# Editing a minibinder against snaclec GPIb-binding protein subunit beta

The target is snaclec GPIb-binding protein subunit beta from Bothrops jararaca.

Target sequence: DCPSDWSPYGGHCYKLFKQRMNWADAENLCAQQRKESHLVSFHSSEEVDFLVLLTFPILGPDLYWTGLSNIWNGCSFEWSDGTKVNYNAWASESECVASKTTDNQWWSFPCTRLQYFVCEFQA

Starting binder sequence: SEKFKQLKELLKKRSKDILEFIKEWYEKIGGKFTDEFENAFEELKKLFEKVVADEATEEDIKKLIKLYKEILSILEKAEKEQ

Structure prediction before any mutation:
């Protein structure tokens, strides 16, 4: 059911991408693979264990983006007069969550950080 | 179950890479030969041999994953202390 370069688990298909991207670009690349594909979401320890097995042999001890974020970037905001949001002064940066290939713990980083990533879609 | 079949196939596919990465990591950190690591790694190799031979039970797979995570934890702690 999964494409030949994607790994099946629990009714979903997963693929690790060995290129570092910021969070938004990684999410967009997932969507380019398939419209229903997104950065990986975790809902059980079993799924997280699977992802350790998927990612560690390729990346070693490293991090990869997940679909979890508190992103507030200008793509979501508009000026009421319709002008482009091309300047920002947020007091804090948006944070995005990466998972560690070895222990399944989540780390938050600025969403502009370049990380490997895992895409997921429902088979 | 289908999930365990999928895990088994992934482990089978990745077995050589996992074992080589662990060995290389251990050597890279100038690893001390502790009985804890050596025993765990030998047991991991035996479990992977069962997986490759298509002889691993679901219980073997659970044990393998648990042991694998323990070994990674050992290596990460050792690396931080260097």
């Amino acid at each position: 059911d999964c494409p030949s370069d994607w790994s099946p688990y629990g009714g979903h298909c997963y693929k690790l991408f060995k290129q570092r991207m910021n969070w938004a670009d990684a999410e967009n690349l997932c969507a380019q693979q398939r419209k229903e594909s997104h950065l990986v979401s975790f809902h059980s320890s079993e799924e997280v264990d699977f992802l350790v097995l998927l990612t560690f042999p390729i990346l070693g001890p490293d991090l990869y983006w997940t679909g979890l974020s508190n992103i507030w970037n200008g793509c979501s905001f508009e000026w009421s007069d319709g002008t482009k949001v091309n300047y920002n002064a947020w007091a804090s940066e948006s944070e995005c969550v990466a998972s560690k290939t070895t222990d399944n713990q989540w780390w938050s980083f600025p969403c502009t950080r370049l990380q490997y990533f895992v895409c997921e879609f429902q088979a | 179950s289908e999930k365990f079949k999928q895990l088994k196939e992934l482990l089978k596919k990745r077995s050589k890479d996992i074992l080589e990465f662990i060995k290389e990591w251990y050597e890279k950190i100038g690893g001390k030969f502790t009985d804890e690591f050596e025993n765990a790694f030998e047991e991991l190799k035996k479990l992977f041999e069962k997986v490759v031979a298509d002889e691993a039970t679901e219980e073997d797979i659970k044990k393998l994953i648990k042991l694998y995570k323990e070994i990674l934890s050992i290596l990460e702690k050792a690396e931080k202390e260097q």

All structures and outcomes here are computed predictions, and none has been confirmed by experiment.

## 1. Y68H

The starting design is the first baseline. Its Y68, on helix 3, lies against the target's V52, L53 and F56, and this edit swaps it for histidine.

The variant is expected to be a stronger binder and becomes the baseline. H68 keeps a firm contact only with L53, while the binder's I22 gains one with the target's F56. The tyrosine may have crowded this patch, so that a smaller side chain lets helix 1 settle against F56.

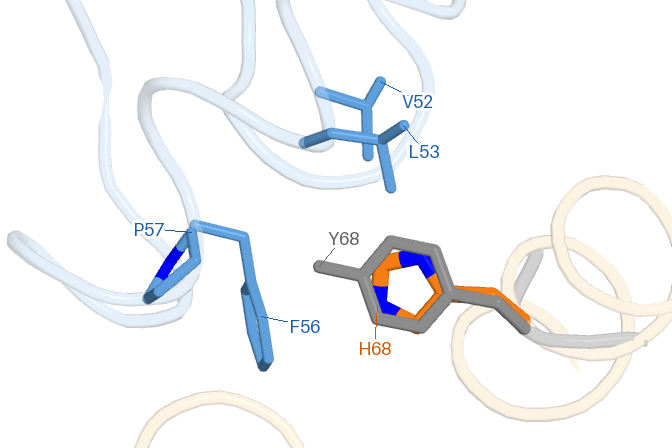
Y68H beside the target's V52, L53, F56 and P57, with the old side chain in gray, the new one in orange and target residues in blue. Only one of the repeated predictions is pictured each time, with dashes for its possible hydrogen bonds; only those that persist from model to model count as bonds in the text.

## 2. D17Q

On helix 1, the binder's D17 only grazes the target's P57. Glutamine adds length and removes the negative charge.

The ranking hardly moves, so the baseline keeps D17. Q17 makes fuller contact with P57, but a polar side chain resting on a proline probably adds little.

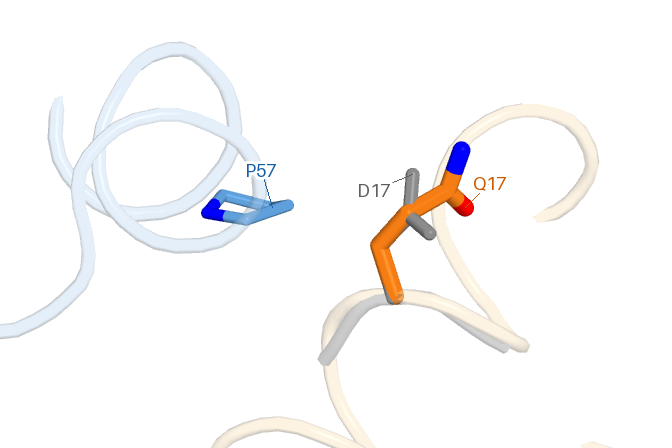
D17Q next to the target's P57.

## 3. W25E

The binder's W25, further along helix 1, spreads its ring over the target's F56, P61 and T102. Here it becomes glutamate.

This edit is predicted to destabilize the complex severely and is dropped. E25 merely brushes P61. The binder's F21 also loses the target's L59, and its I22 loses F56. A smaller, charged side chain apparently cannot replace the broad nonpolar face of tryptophan, and the neighboring contacts suffer with it.

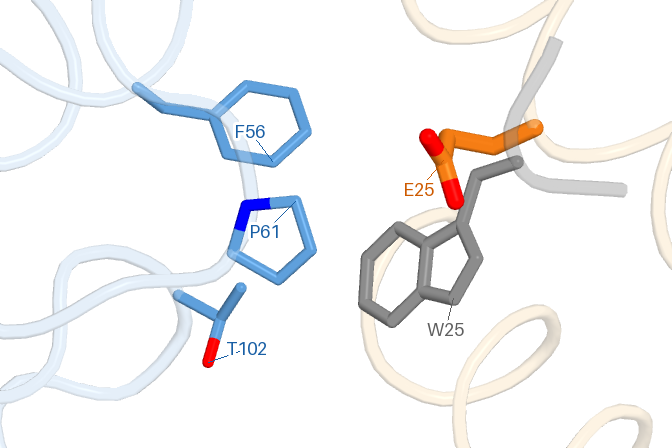
W25E with the target's F56, P61 and T102.

## 4. Q6E

Near the start of helix 1, the binder's Q6 rests on the target's P8 and Y9 and hydrogen-bonds to the backbone of G10. Glutamate has nearly the same shape but carries a charge.

The variant ranks level with the baseline and is not adopted. E6 keeps all these contacts, which suggests that the site does not specifically need an amide.

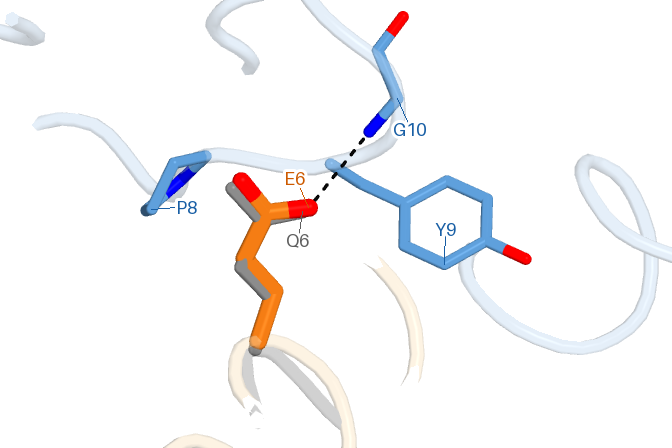
Q6E with the target's P8, Y9 and G10.

## 5. Q6D

The same Q6, with its contacts to the target's P8, Y9 and G10, now becomes aspartate, which is both acidic and shorter.

No change in binding strength is expected, and Q6 stays. D6 still touches P8 and Y9 and bonds to the G10 backbone, so the site seems to allow some variation in length as well as charge.

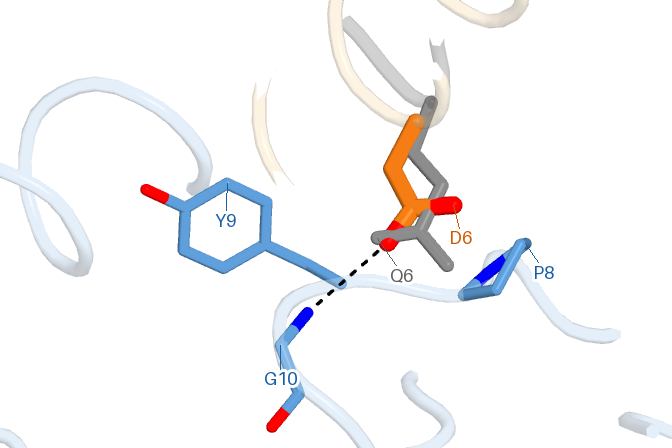
Q6D with the target's P8, Y9 and G10.

## 6. F21M

The binder's F21, on helix 1, meets the target's F56, L59 and G60. The edit trades its rigid ring for the flexible chain of methionine.

The result is predicted to stabilize the complex, and M21 joins H68 in the baseline. Methionine holds on to F56 and G60, gives up L59 and picks up P57. It is still hydrophobic, and it can probably follow the contour where the target's helix runs into a loop more closely than a flat ring can.

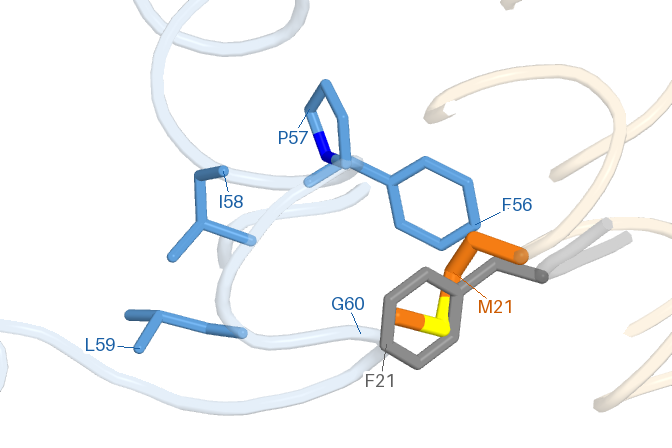
F21M against the target's F56, P57, I58, L59 and G60.

## 7. Q6D

Aspartate is tried at position 6 on the baseline that now carries M21. Here too, Q6 touches the target's P8 and Y9 and bonds to the backbone of G10.

Predicted stability is essentially unchanged, and the edit is left out. D6 again preserves the contacts, so the change further along helix 1 does not appear to alter what this position accepts.

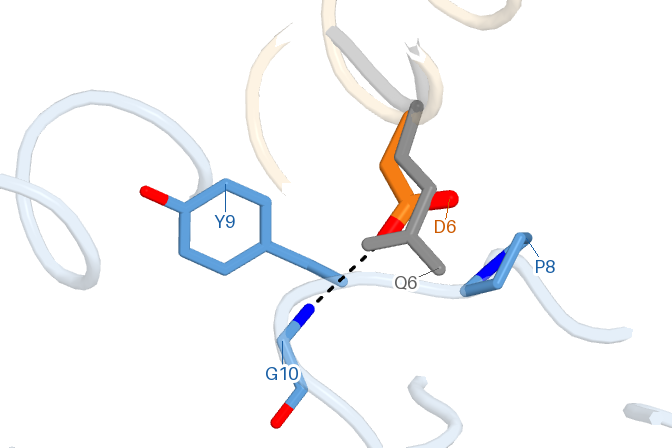
Q6D near the target's P8, Y9 and G10.

## 8. S15A

The binder's S15 sits on helix 1 and has no persistent contact with the target. It is replaced by alanine.

The two designs rank alike, and serine remains. A15 does not engage the target either. Alanine generally favors helices more than serine does, but any such benefit does not show in the predicted binding.

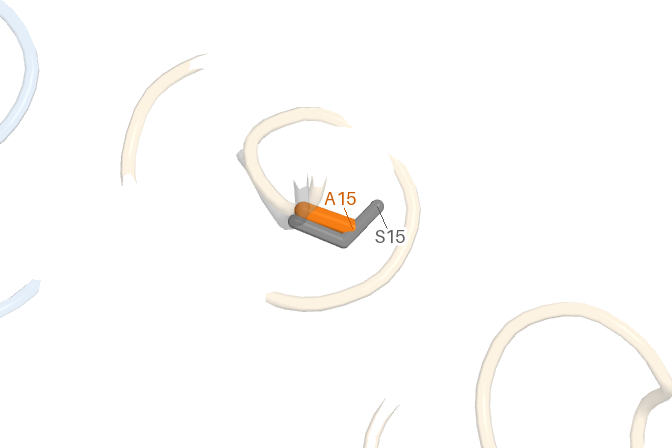
S15A, with no target residue close enough to be drawn.

## 9. M21P

Proline replaces the binder's M21, which lies against the target's F56, P57 and G60.

A much weaker binder is expected, so the baseline retains methionine. P21 still touches F56 and P57 but no longer reaches G60, and the binder's R14 loses its contact with P57. Proline lacks the backbone NH that a helix uses for hydrogen bonding, so it likely distorts helix 1 as well as offering less side chain to the target.

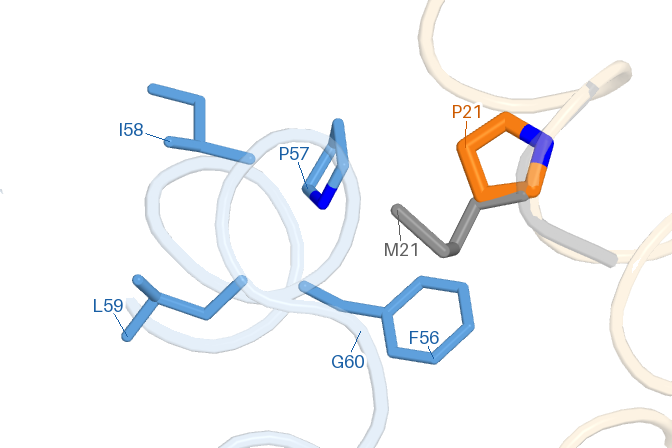
M21P against the target's F56, P57, I58, L59 and G60.

## 10. E79K

Near the end of helix 3, the binder's E79 makes no lasting contact with the target. Lysine reverses its charge.

The edit is predicted neither to stabilize nor to destabilize the complex, and it is not kept. K79 also stays clear of the target, probably too far away for its charge to matter.

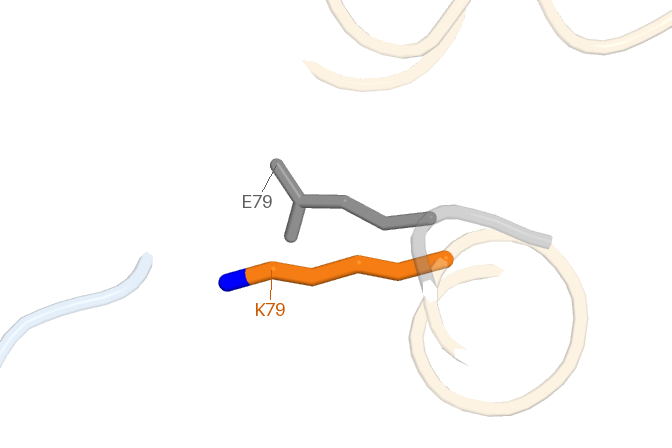
E79K, with no target residue near enough to be drawn.

## 11. L72K

The binder's L72, on helix 3, sits against the target's F56 and T102. This variant puts lysine there.

It ranks lower than the baseline and is discarded. K72 keeps both contacts and even adds a hydrogen bond to the backbone of the target's T101, while the binder's distant L7 loses the target's Y9. The likely cost is placing a charge beside the nonpolar F56, since a new hydrogen bond need not repay the loss of surrounding water.

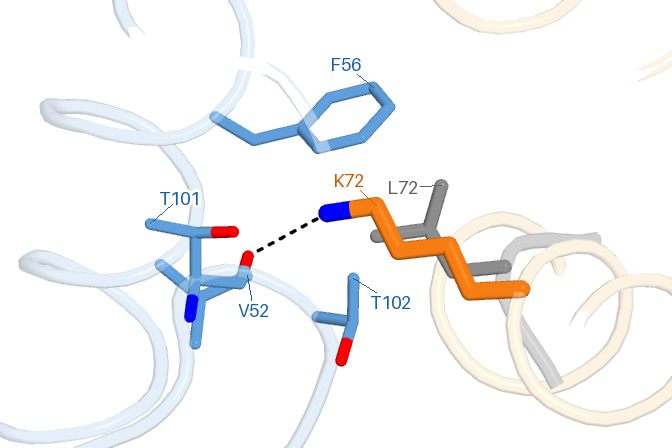
L72K among the target's V52, F56, T101 and T102.

## 12. L72F

Phenylalanine is the next replacement for L72, putting an aromatic ring where leucine meets the target's F56 and T102.

Predicted binding matches the baseline, which keeps leucine. F72 retains both contacts and also reaches the target's V52. The binder's L7 loses Y9 here too, so that loss is unlikely to explain the lysine result. Together, the variants suggest that nonpolar character matters more at position 72 than exact shape.

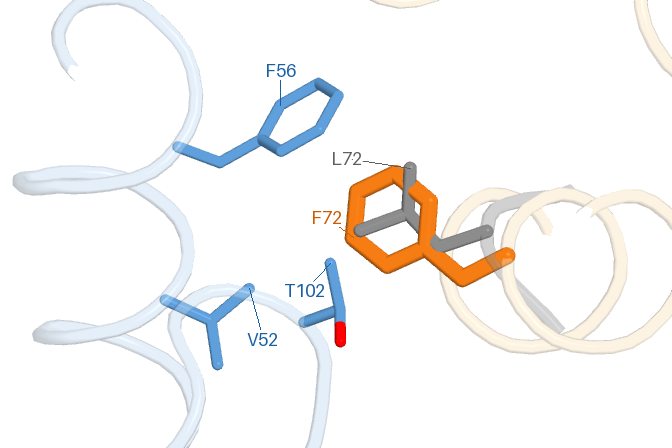
L72F among the target's V52, F56 and T102.

## 13. L10I

On helix 1, the binder's L10 nestles against the target's F50, L53 and L54. It is changed to its isomer, isoleucine.

The variant ranks neither higher nor lower, and L10 stays. I10 touches the same residues, so this hydrophobic patch seems indifferent to where the side chain branches.

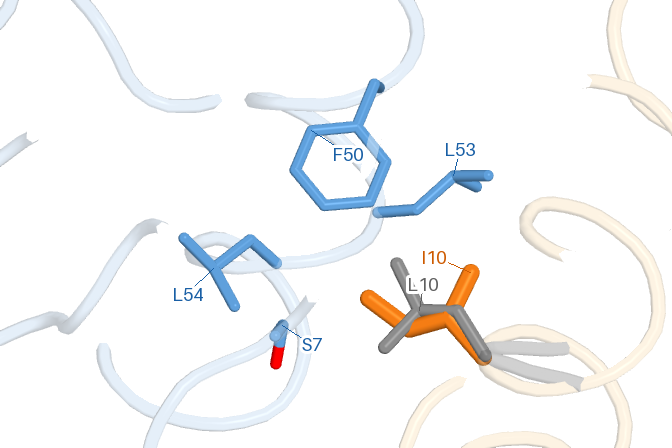
L10I with the target's S7, F50, L53 and L54.

## 14. E76N

The binder's E76, on helix 3, forms a salt bridge with the target's K100 and both touches and hydrogen-bonds to T102. It also lies near the like-charged D103. The edit introduces the shorter, neutral asparagine.

The complex is predicted to be about as stable as before, and the baseline is unchanged. N76 keeps only the hydrogen bond to T102. Losing the attraction to K100 may be offset by relief from the repulsion of D103, or both may simply be weak.

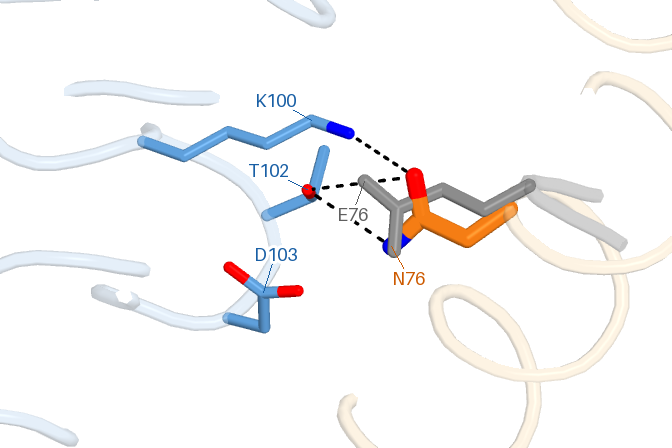
E76N with the target's K100, T102 and D103.

## 15. L7N

The binder's L7, early in helix 1, contacts the target's aromatic Y9 and F50. Asparagine makes the position polar.

Expected binding strength holds steady, and the edit is not carried forward. N7 stays against Y9 but loses F50. That contact may be dispensable because the binder's L10 also covers F50.

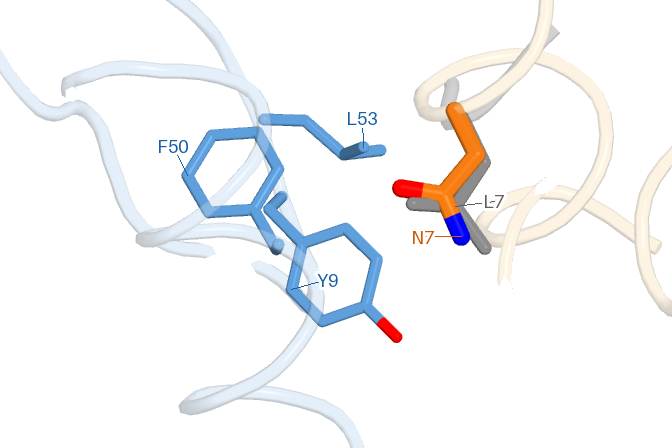
L7N with the target's Y9, F50 and L53.

## 16. W25P

This variant substitutes proline for the binder's W25, whose ring covers the target's F56, P61 and T102.

It ranks far lower, and tryptophan stays. P25 has no stable contact with the target. The binder's M21 also loses the target's P57, and its I22 loses F56. Proline may disturb the helix, but glutamate, which suits helices well, also causes a large drop. The missing ring is therefore the likeliest shared cause.

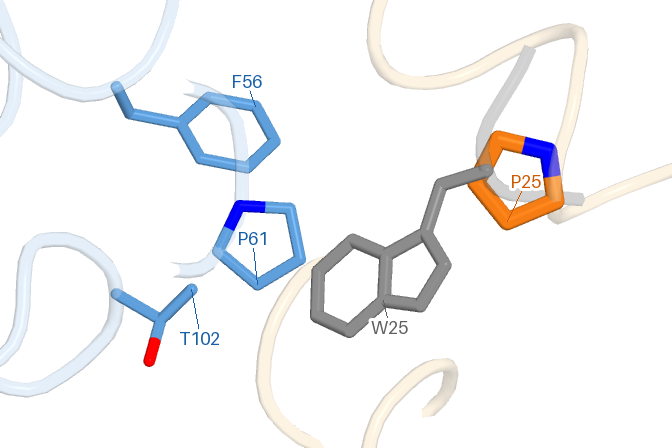
W25P with the target's F56, P61 and T102.

## 17. H68V

In the current baseline, the binder's H68 only lightly touches the target's V52, L53 and F56. It is exchanged for the smaller, nonpolar valine.

No gain or loss in binding is predicted, and histidine remains. V68 just skims L53. Since valine does as well as histidine, the earlier gain probably comes from removing the bulky tyrosine rather than from any particular histidine interaction.

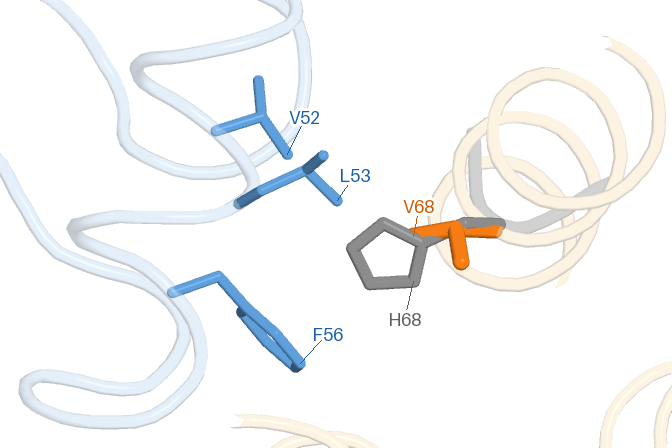
H68V beside the target's V52, L53 and F56.

## The final design and what the target wants

The best design carries Y68H and F21M. It is expected to be a much stronger binder than the starting design, and its interface is predicted with confidence.

Final binder sequence: SEKFKQLKELLKKRSKDILEMIKEWYEKIGGKFTDEFENAFEELKKLFEKVVADEATEEDIKKLIKLHKEILSILEKAEKEQ

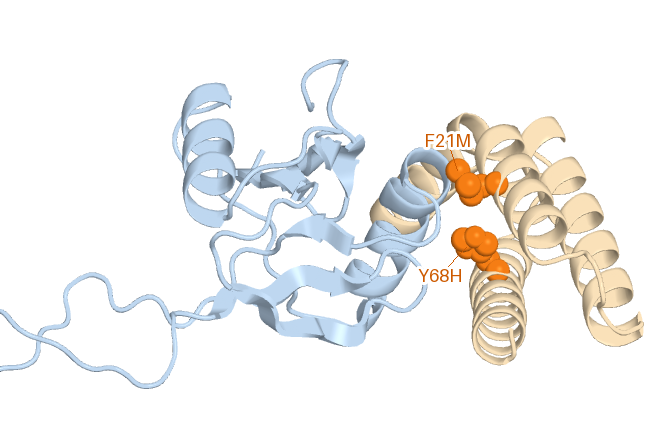
The whole final complex, with the target in pale blue, the binder in pale orange and the side chains that differ from the start as orange spheres.

The predictions favor nonpolar side chains fitted around the target's F56 and its neighbors P57, G60, P61 and T102. On the binder, that means the large ring of W25, a flexible methionine at 21 in preference to phenylalanine, and leucine or phenylalanine at 72. Position 68 does better with something smaller than tyrosine, such as histidine or valine.

Leucine or isoleucine at binder position 10 covers the target's F50, L53 and L54. The binder's L11, R14, I18, I22 and I65 add contacts, and its K3 and K69 form salt bridges with the target's E46 and D49, but these positions are not varied, so their importance is untested. Binder positions 6, 7, 15, 17, 76 and 79 accept the substitutions tried without any predicted gain.

The predictions argue against removing W25, putting proline at 21 or 25, or bringing a charge next to F56 from position 25 or 72. They favor a comfortable nonpolar fit around F56 over simply adding contacts.